A protein surface rich in aspartate and glutamate is an awkward thing to bind. Its carboxylates are comfortable in water, and a binder that covers them has to replace that water with well-placed polar partners while finding some nonpolar surface to hold. That is the problem posed by the Halobacterial output domain-containing protein from Natrinema, approached here with a nanobody. All structures and binding effects described are computed, and none has been measured.

The target sequence: MTDFQNHDVDGADGGTPFVTERKSSETTVQAILRGITTVTGVDETELDPLYDAVAVEALTALVEHGDRPIRVTFGYEGHTVVVDGDGSIRIVDDPPRNPPAGSD

The starting nanobody: EVQLVESGGGVVQPGGSLRLSCVASRIIVRLEPMAWYRQTPGNQRDWLATISKSDKLNYADSVKGRFTVSRDNAKNTVYLQMNSLRPEDTALYYCRDQRKGYWGQGTLVTVSS

This is the structural model for those sequences.
């Protein structure tokens, strides 16, 4: 009951987070896709479109605006993606999503 | 519902080889990017290898040159050929559908003398 704050974006049960930063030569979308391809080994052309997981224009506007602390968290390709307004991107593997016994 | 069933794990001496299999149902392996991961006790699952829909192969540096991922579309099966095994390769090995996020149950590989 006292451990509400143990659940952070790092997802201790879901894996070691991959951490990167948006390069000045990249859009936010490009940085996210680079992170996902790095952690999954899946080519960008074979990923589901990012716009199916998050409102890409809104995400970009919020985190690239630069004058407020902003953090956006969303699921994509079986991972939790955390994007900060300072350009930091963290990608955490979700816990296994096997159908549980009796998932019917 | 989707099932991924790994097999082929076992006990092997250092320097030995094993071939793991991942048989899929209710997904078509030919149409999915499929991957292998492993997990040691107290640690997170580590990505090892991915085979894309176009048969492009990607490997983690730790296994490059020693492990080979492949598939047999007629059997709806993904393989991991593991050569030159080391004690640090001891782990529970999982296959994953990278697009849909489904995991298998795992198969144990133990490398010890």
């Amino acid at each position: 009951m006292t451990d509400f704050q143990n659940h952070d974006v790092d997802g201790a049960d879901g894996g070691t987070p991959f951490v990167t930063e948006r390069k000045s030569s990249e859009t936010t979308v490009q940085a996210i896709l680079r992170g996902i391809t790095t952690v999954t080994g899946v080519d960008e052309t074979e990923l589901d479109p990012l716009y199916d997981a998050v409102a890409v224009e809104a995400l970009t506007a919020l985190v690239e605006h630069g004058d407020r602390p902003i953090r956006v968290t969303f699921g994509y390709e079986g991972h939790t993606v955390v994007v900060d307004g300072d350009g930091s991107i963290r990608i955490v593997d979700d816990p296994p999503r096997n159908p549980p016994a009796g998932s019917d | 519902e989707v099932q991924l069933v790994e097999s082929g794990g076992g006990v092997v001496q250092p320097g030995g080889s094993l071939r793991l299999s991942c048989v899929a149902s209710r997904i078509i392996v030919r149409l999915e990017p499929m991957a292998w991961y492993r997990q040691t006790p107290g640690n997170q699952r580590d990505w090892l290898a991915t085979i894309s829909k176009s048969d492009k192969l990607n490997y983690a540096d730790s296994v490059k040159g020693r492990f080979t991922v492949s598939r047999d579309n007629a059997k709806n099966t993904v393989y991991l050929q593991m050569n030159s095994l080391r004690p640090e390769d001891t782990a529970l090995y999982y296959c994953r559908d990278q697009r849909k996020g489904y995991w298998g149950q795992g198969t144990l590989v133990t490398v010890s003398s």

Residues are numbered sequentially along each chain, without an antibody numbering scheme. Every substitution is in the nanobody, and each candidate is built from and compared with the parent sequence, the best design up to that point.

The first candidate is Q98->V, in CDR3. The starting nanobody cannot be placed reliably on the target, so the glutamine has no known partners. The predicted effect is strongly positive. A defined complex appears, with the valine resting against target T40, probably because a small nonpolar side chain suits the threonine's methyl group. This becomes the parent sequence.

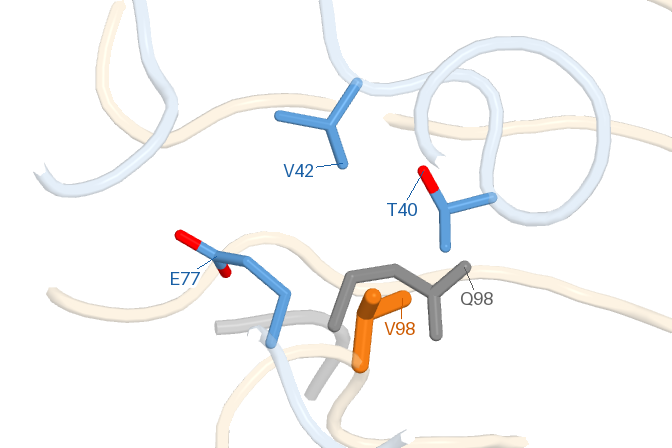
Q98->V near target T40, V42 and E77, with the old side chain in gray, the new one in orange and target residues in blue. In every panel, a dashed line is a polar contact in that particular model; the text counts only contacts that most of the models share.

Next comes T50->Y/S54->I, in CDR2. T50 hydrogen bonds to the backbone of target T40 and lies against G41, while S54 hydrogen bonds to target E46. Predicted binding is sharply reduced, and the model no longer settles on a complex. Tyrosine may be too large so close to the target backbone, and isoleucine cannot donate a side-chain hydrogen bond. Either could be responsible.

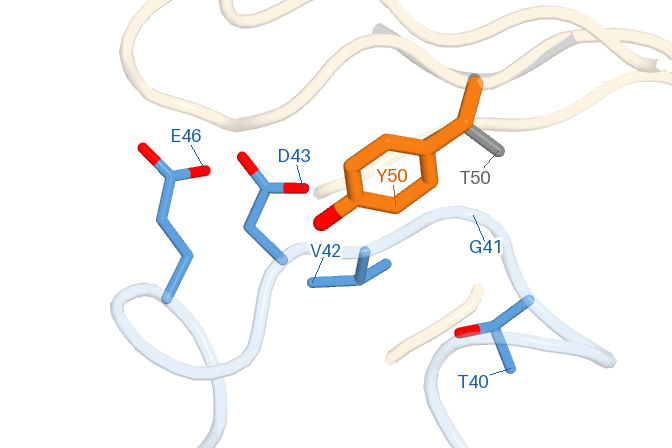
T50->Y laid onto the parent's pose, with target T40, G41, V42, D43 and E46.

S52->L/V98->L enlarges CDR2's S52, which hydrogen bonds to target E46, and V98, which touches target T40. This candidate is expected to be a weaker binder. L52 reaches target V42 and E46 and L98 still meets T40, but the nanobody shifts. Its P33 leaves V42, S54 loses its bond to E46, and R99 loses its salt bridge to target D48. The added bulk seems to displace useful contacts.

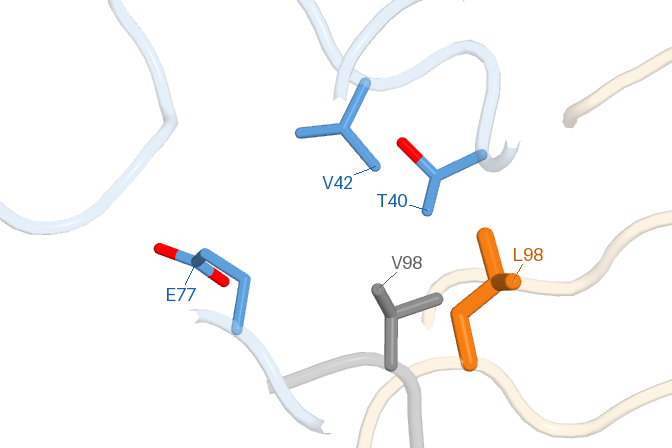
V98->L with target T40, V42 and E77.

In T50->V/R99->S, the backbone-binding threonine changes along with a CDR3 arginine that forms salt bridges to target D48 and E77. The predicted effect is negative. V50 still touches target G41 but has no hydroxyl for the T40 backbone, and S99 offers only a hydrogen bond to E77. Nanobody N58 also lets go of target D43. Both substitutions give up polar interactions, so either may contribute.

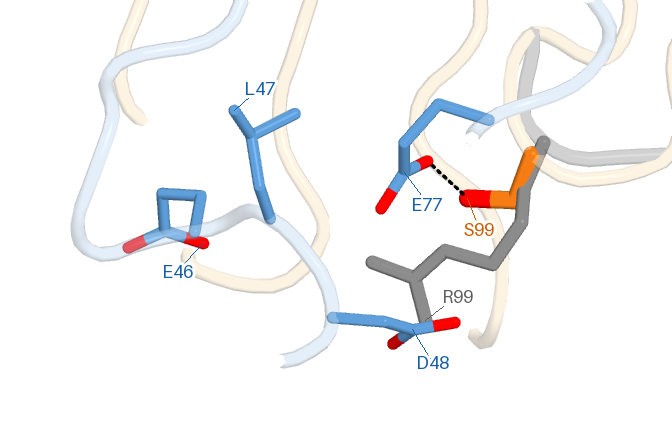
R99->S with target E46, L47, D48 and E77.

G101->D adds a side chain to a CDR3 glycine that only grazes target R97. The substitution is predicted to be damaging. The aspartate brushes target G78 and R97 without forming a salt bridge, so it likely brings negative charge to an acidic protein for no return.

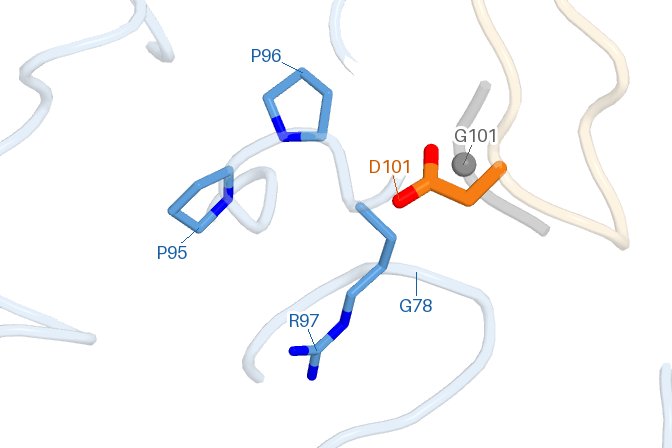
G101->D with target G78, P95, P96 and R97.

R99->K/G101->V alters that same glycine and the arginine paired with target D48 and E77. Predicted binding is improved, and both substitutions enter the parent sequence. K99 keeps the salt bridges and hydrogen bonds to the backbone of target E46. V101 fits against target G78 and D94 and makes a backbone-to-backbone hydrogen bond with R97. Nearby, nanobody Y102 and W103 engage target N98, although R96 loses a hydrogen bond to target H79. CDR3 appears better seated, but the gain cannot be divided between the substitutions.

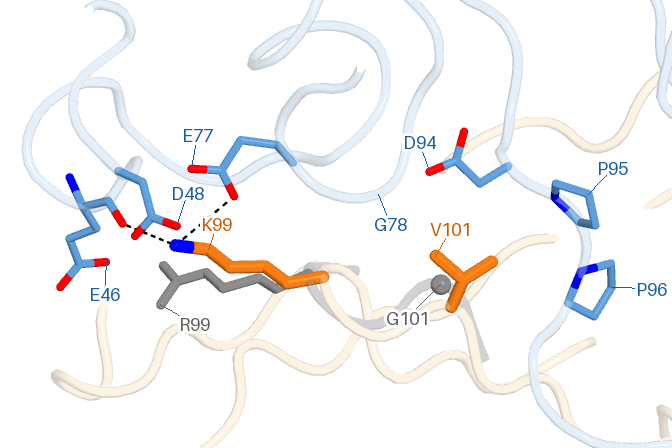
R99->K/G101->V with target E46, D48, E77, G78, D94, P95 and P96.

T50->V/V101->K removes the hydroxyl that binds the target T40 backbone and replaces the valine lying on G78 and D94. The predicted effect is strongly negative, with no dependable binding mode left. An earlier candidate kept its pose with V50, which casts suspicion on the long, charged lysine, though the two changes may compound each other.

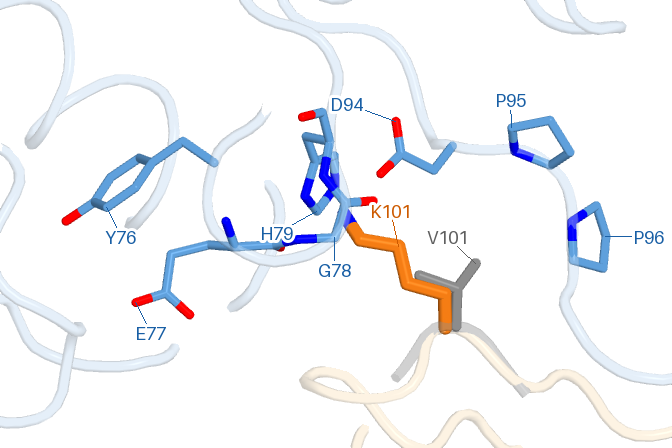
V101->K laid onto the parent's pose, with target Y76, E77, G78, H79, D94, P95 and P96.

V101->L changes only the valine beside target G78, D94 and R97, keeping the position nonpolar. The result is expected to be a weaker binder. Leucine retains G78 but loses D94 and the backbone bond to R97, and nanobody Y102 and W103 lose their contacts with target N98. Valine's compact shape probably lets the two backbones approach more closely.

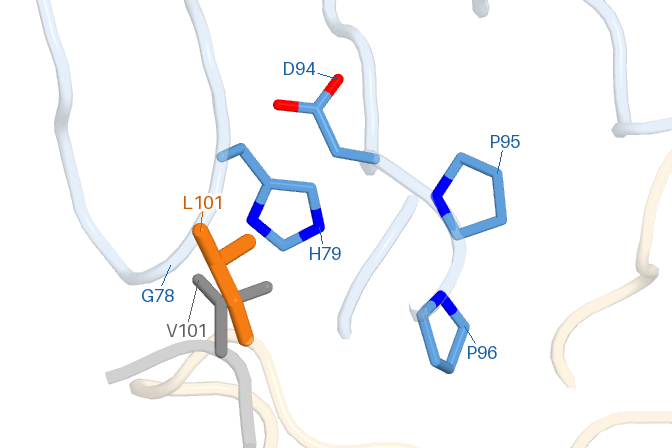
V101->L with target G78, H79, D94, P95 and P96.

T50->M/R96->N replaces the threonine at target T40 and G41 and a CDR3 arginine that forms a salt bridge with target D93. This pair is predicted to be severely damaging, and the complex becomes uncertain. Methionine lacks the hydroxyl and asparagine lacks the charge, so the candidate may be losing two separate anchors at once.

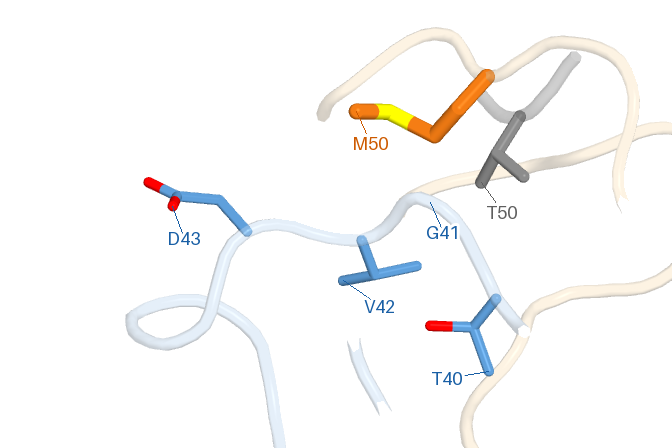
T50->M with target T40, G41, V42 and D43.

P33->L/N58->M involves CDR1 and CDR2. P33 sits against target V42, while N58 hydrogen bonds to the target G41 backbone and to D43. Predicted binding is greatly reduced, and no trustworthy pose emerges. Methionine cannot reproduce those hydrogen bonds, and replacing proline may loosen CDR1, but their separate effects are unknown.

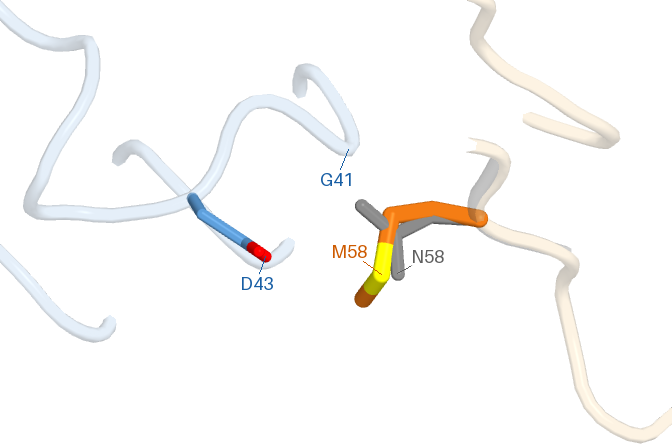
N58->M laid onto the parent's pose, with target G41 and D43.

A35->V/R96->K enlarges a CDR1 alanine that skims target T40 and swaps the partner of target D93 for another positive residue. The predicted effect is negative. V35 makes no closer contact, and K96 keeps the salt bridge. Further along CDR3, however, K99 loses its links to target E77 and the E46 backbone, hinting that one of the substitutions disturbs the loop.

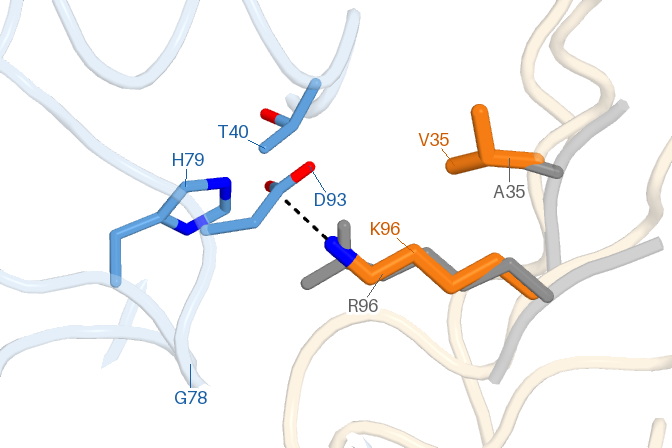
A35->V/R96->K with target T40, G78, H79 and D93.

S52->G/K56->N takes away two CDR2 interactions, the serine's hydrogen bond to target E46 and the lysine's salt bridge to target D43. The combination is predicted to be advantageous and becomes the parent sequence. G52 hardly meets E46, but the backbones of nanobody K53 and S54 now hydrogen bond to it. N56 hydrogen bonds to D43, and T50 gains contact with target V42. Plausibly, removing the serine side chain lets the loop close around the glutamate, though the asparagine may help too.

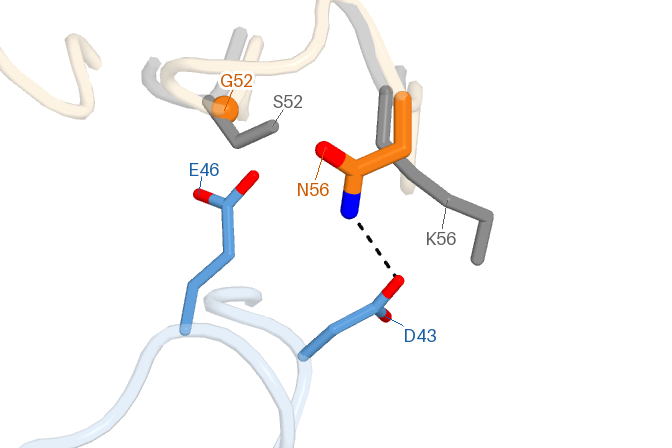
S52->G/K56->N with target D43 and E46.

N56->D/R96->V changes the residues that hold target D43 and D93, respectively. This candidate is expected to be a much weaker binder. D56 puts a negative charge close to both D43 and E46 of the target, while V96 finds no lasting partner. Repulsion at one site and a missing salt bridge at the other probably add up.

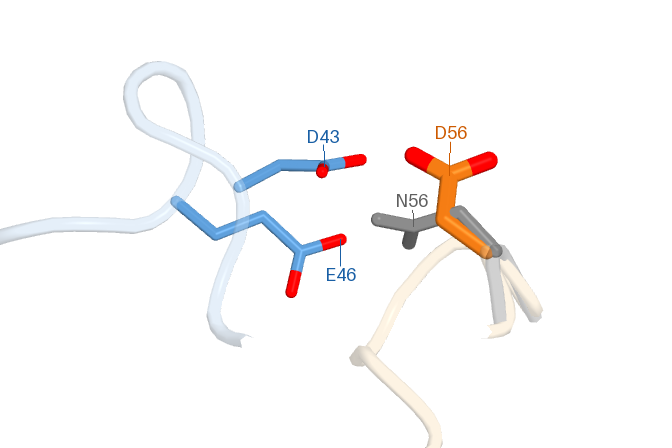
N56->D with target D43 and E46, the parent laid onto the new pose.

K53->R concerns a CDR2 residue that binds target E46 through its own backbone. Predicted binding is essentially unchanged, and the parent sequence stays. Arginine preserves that bond and adds one to the E46 backbone without evident benefit, suggesting that the main chain does the useful work here.

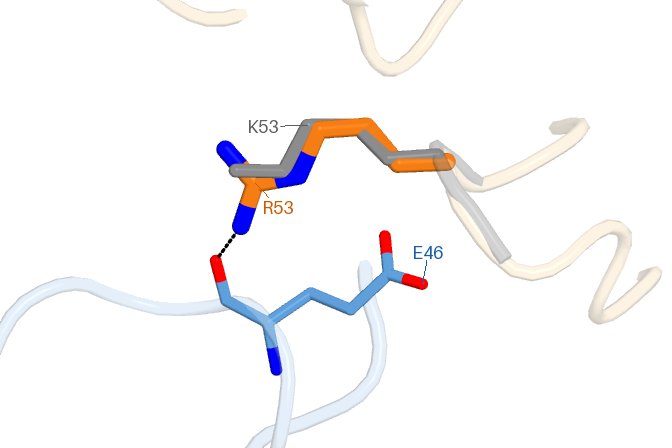
K53->R with target E46.

R96->H changes the arginine paired with target D93 and nothing else. Predicted binding is reduced. Histidine makes no persistent target contact, and nanobody K99 no longer lies against target E77. Shorter and mostly neutral, histidine likely cannot supply the reach and charge that D93 calls for.

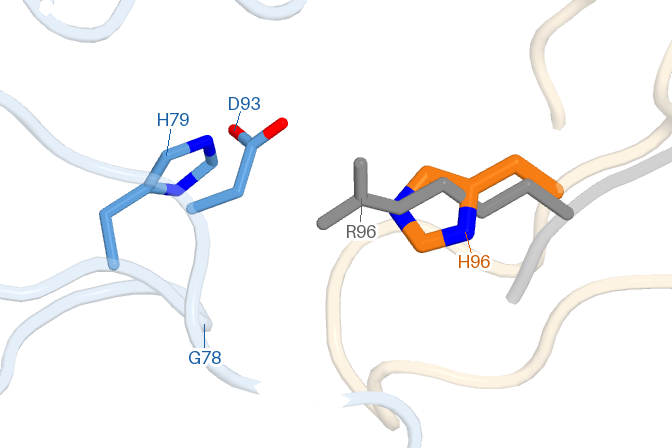
R96->H with target G78, H79 and D93.

S54->N replaces a serine that binds target E46 with both backbone and side chain. The substitution is predicted to be tolerated, with no clear gain, and is not kept. Asparagine preserves both kinds of bond. Nanobody N56 switches from target D43 to E46, N58 also releases D43, and R96 reaches the target G78 backbone, so gains and losses seem to cancel.

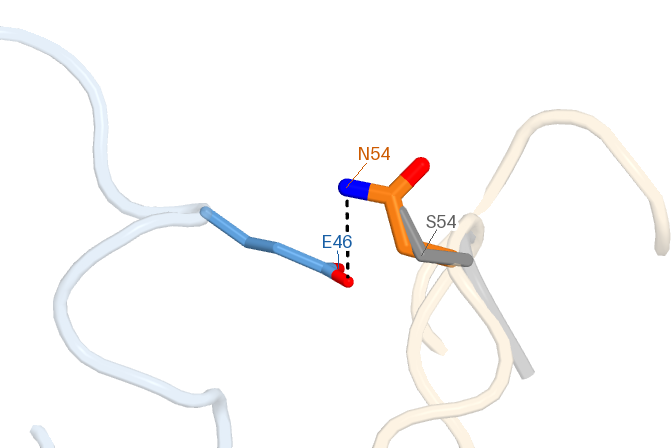
S54->N with target E46.

K53->R/N58->S combines the arginine swap beside target E46 with shortening the asparagine that binds target G41 and D43. The predicted effect is neutral, and the parent sequence is retained. R53 keeps its backbone bond to E46, and S58 still hydrogen bonds to the G41 backbone but misses D43. The bond to G41 may therefore be the more important job of position 58.

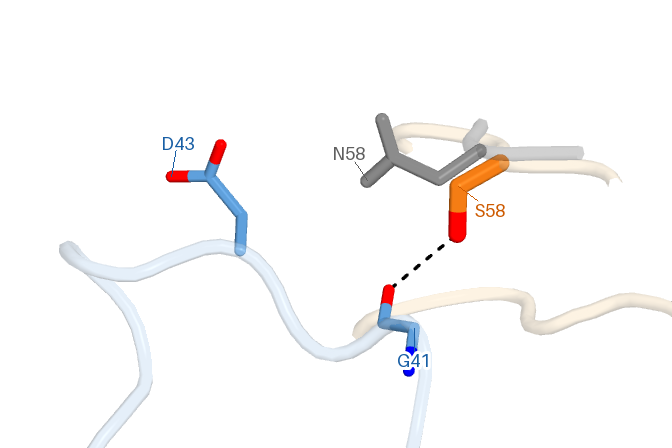
N58->S with target G41 and D43.

G52->S/N58->S shortens the same partner of target G41 and D43 while restoring serine in place of the glycine at the edge of E46. The predicted effect is negative. S52 hydrogen bonds to E46 and S58 holds G41, but nanobody K53 loses its backbone bond to E46, N56 its bond to D43, and T50 its contact with V42. Since S58 was tolerated alongside R53, the likelier cause is S52 obstructing the loop's close approach.

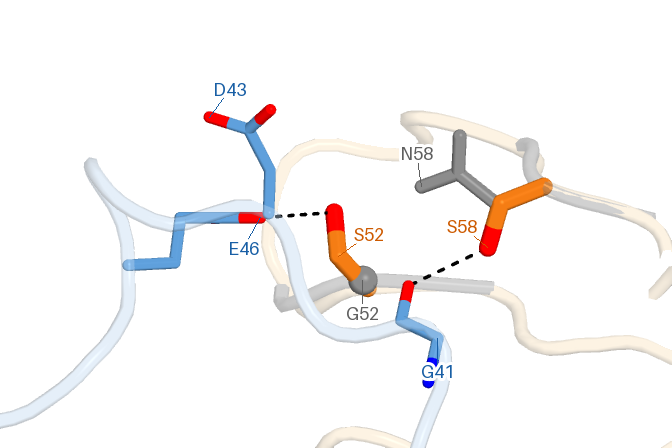
G52->S/N58->S with target G41, D43 and E46.

The best design overall carries S52->G/K56->N/Q98->V/R99->K/G101->V. It is expected to be a far stronger binder than the starting nanobody, although its modelled interface is only moderately certain.

Its sequence: EVQLVESGGGVVQPGGSLRLSCVASRIIVRLEPMAWYRQTPGNQRDWLATIGKSDNLNYADSVKGRFTVSRDNAKNTVYLQMNSLRPEDTALYYCRDVKKVYWGQGTLVTVSS

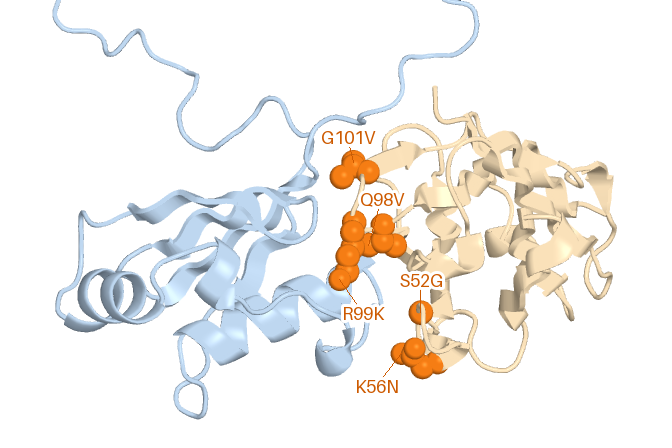
The final complex, with the target in pale blue, the nanobody in pale orange and side chains that differ from the start as orange spheres.

The predictions favor a close fit over target V39 to V42. Nanobody V98 and P33 supply compact nonpolar contacts, while T50, a small polar residue at 58, and framework Y37 and W47 hydrogen bond to the target backbone. Every candidate that replaces T50 fares worse, though none changes it alone. Valine is also preferred at 101, where it meets target G78 and D94 and pairs with the R97 backbone as Y102 and W103 lie along target P96 to N98.

The target's acids appear to want two kinds of partner. D93 is best served by arginine at nanobody position 96, and D48 and E77 by a positive side chain at 99, lysine in the best design. D43 and E46 are well served by neutral hydrogen bond donors in CDR2: asparagine at 56, serine or asparagine at 54, and the backbone of 53 and 54, with glycine at 52 leaving room. The predictions argue against extra bulk at 50, 52, 98 and 101, against aspartate at 56 or 101, and against giving up the positive charge at 96 or 99.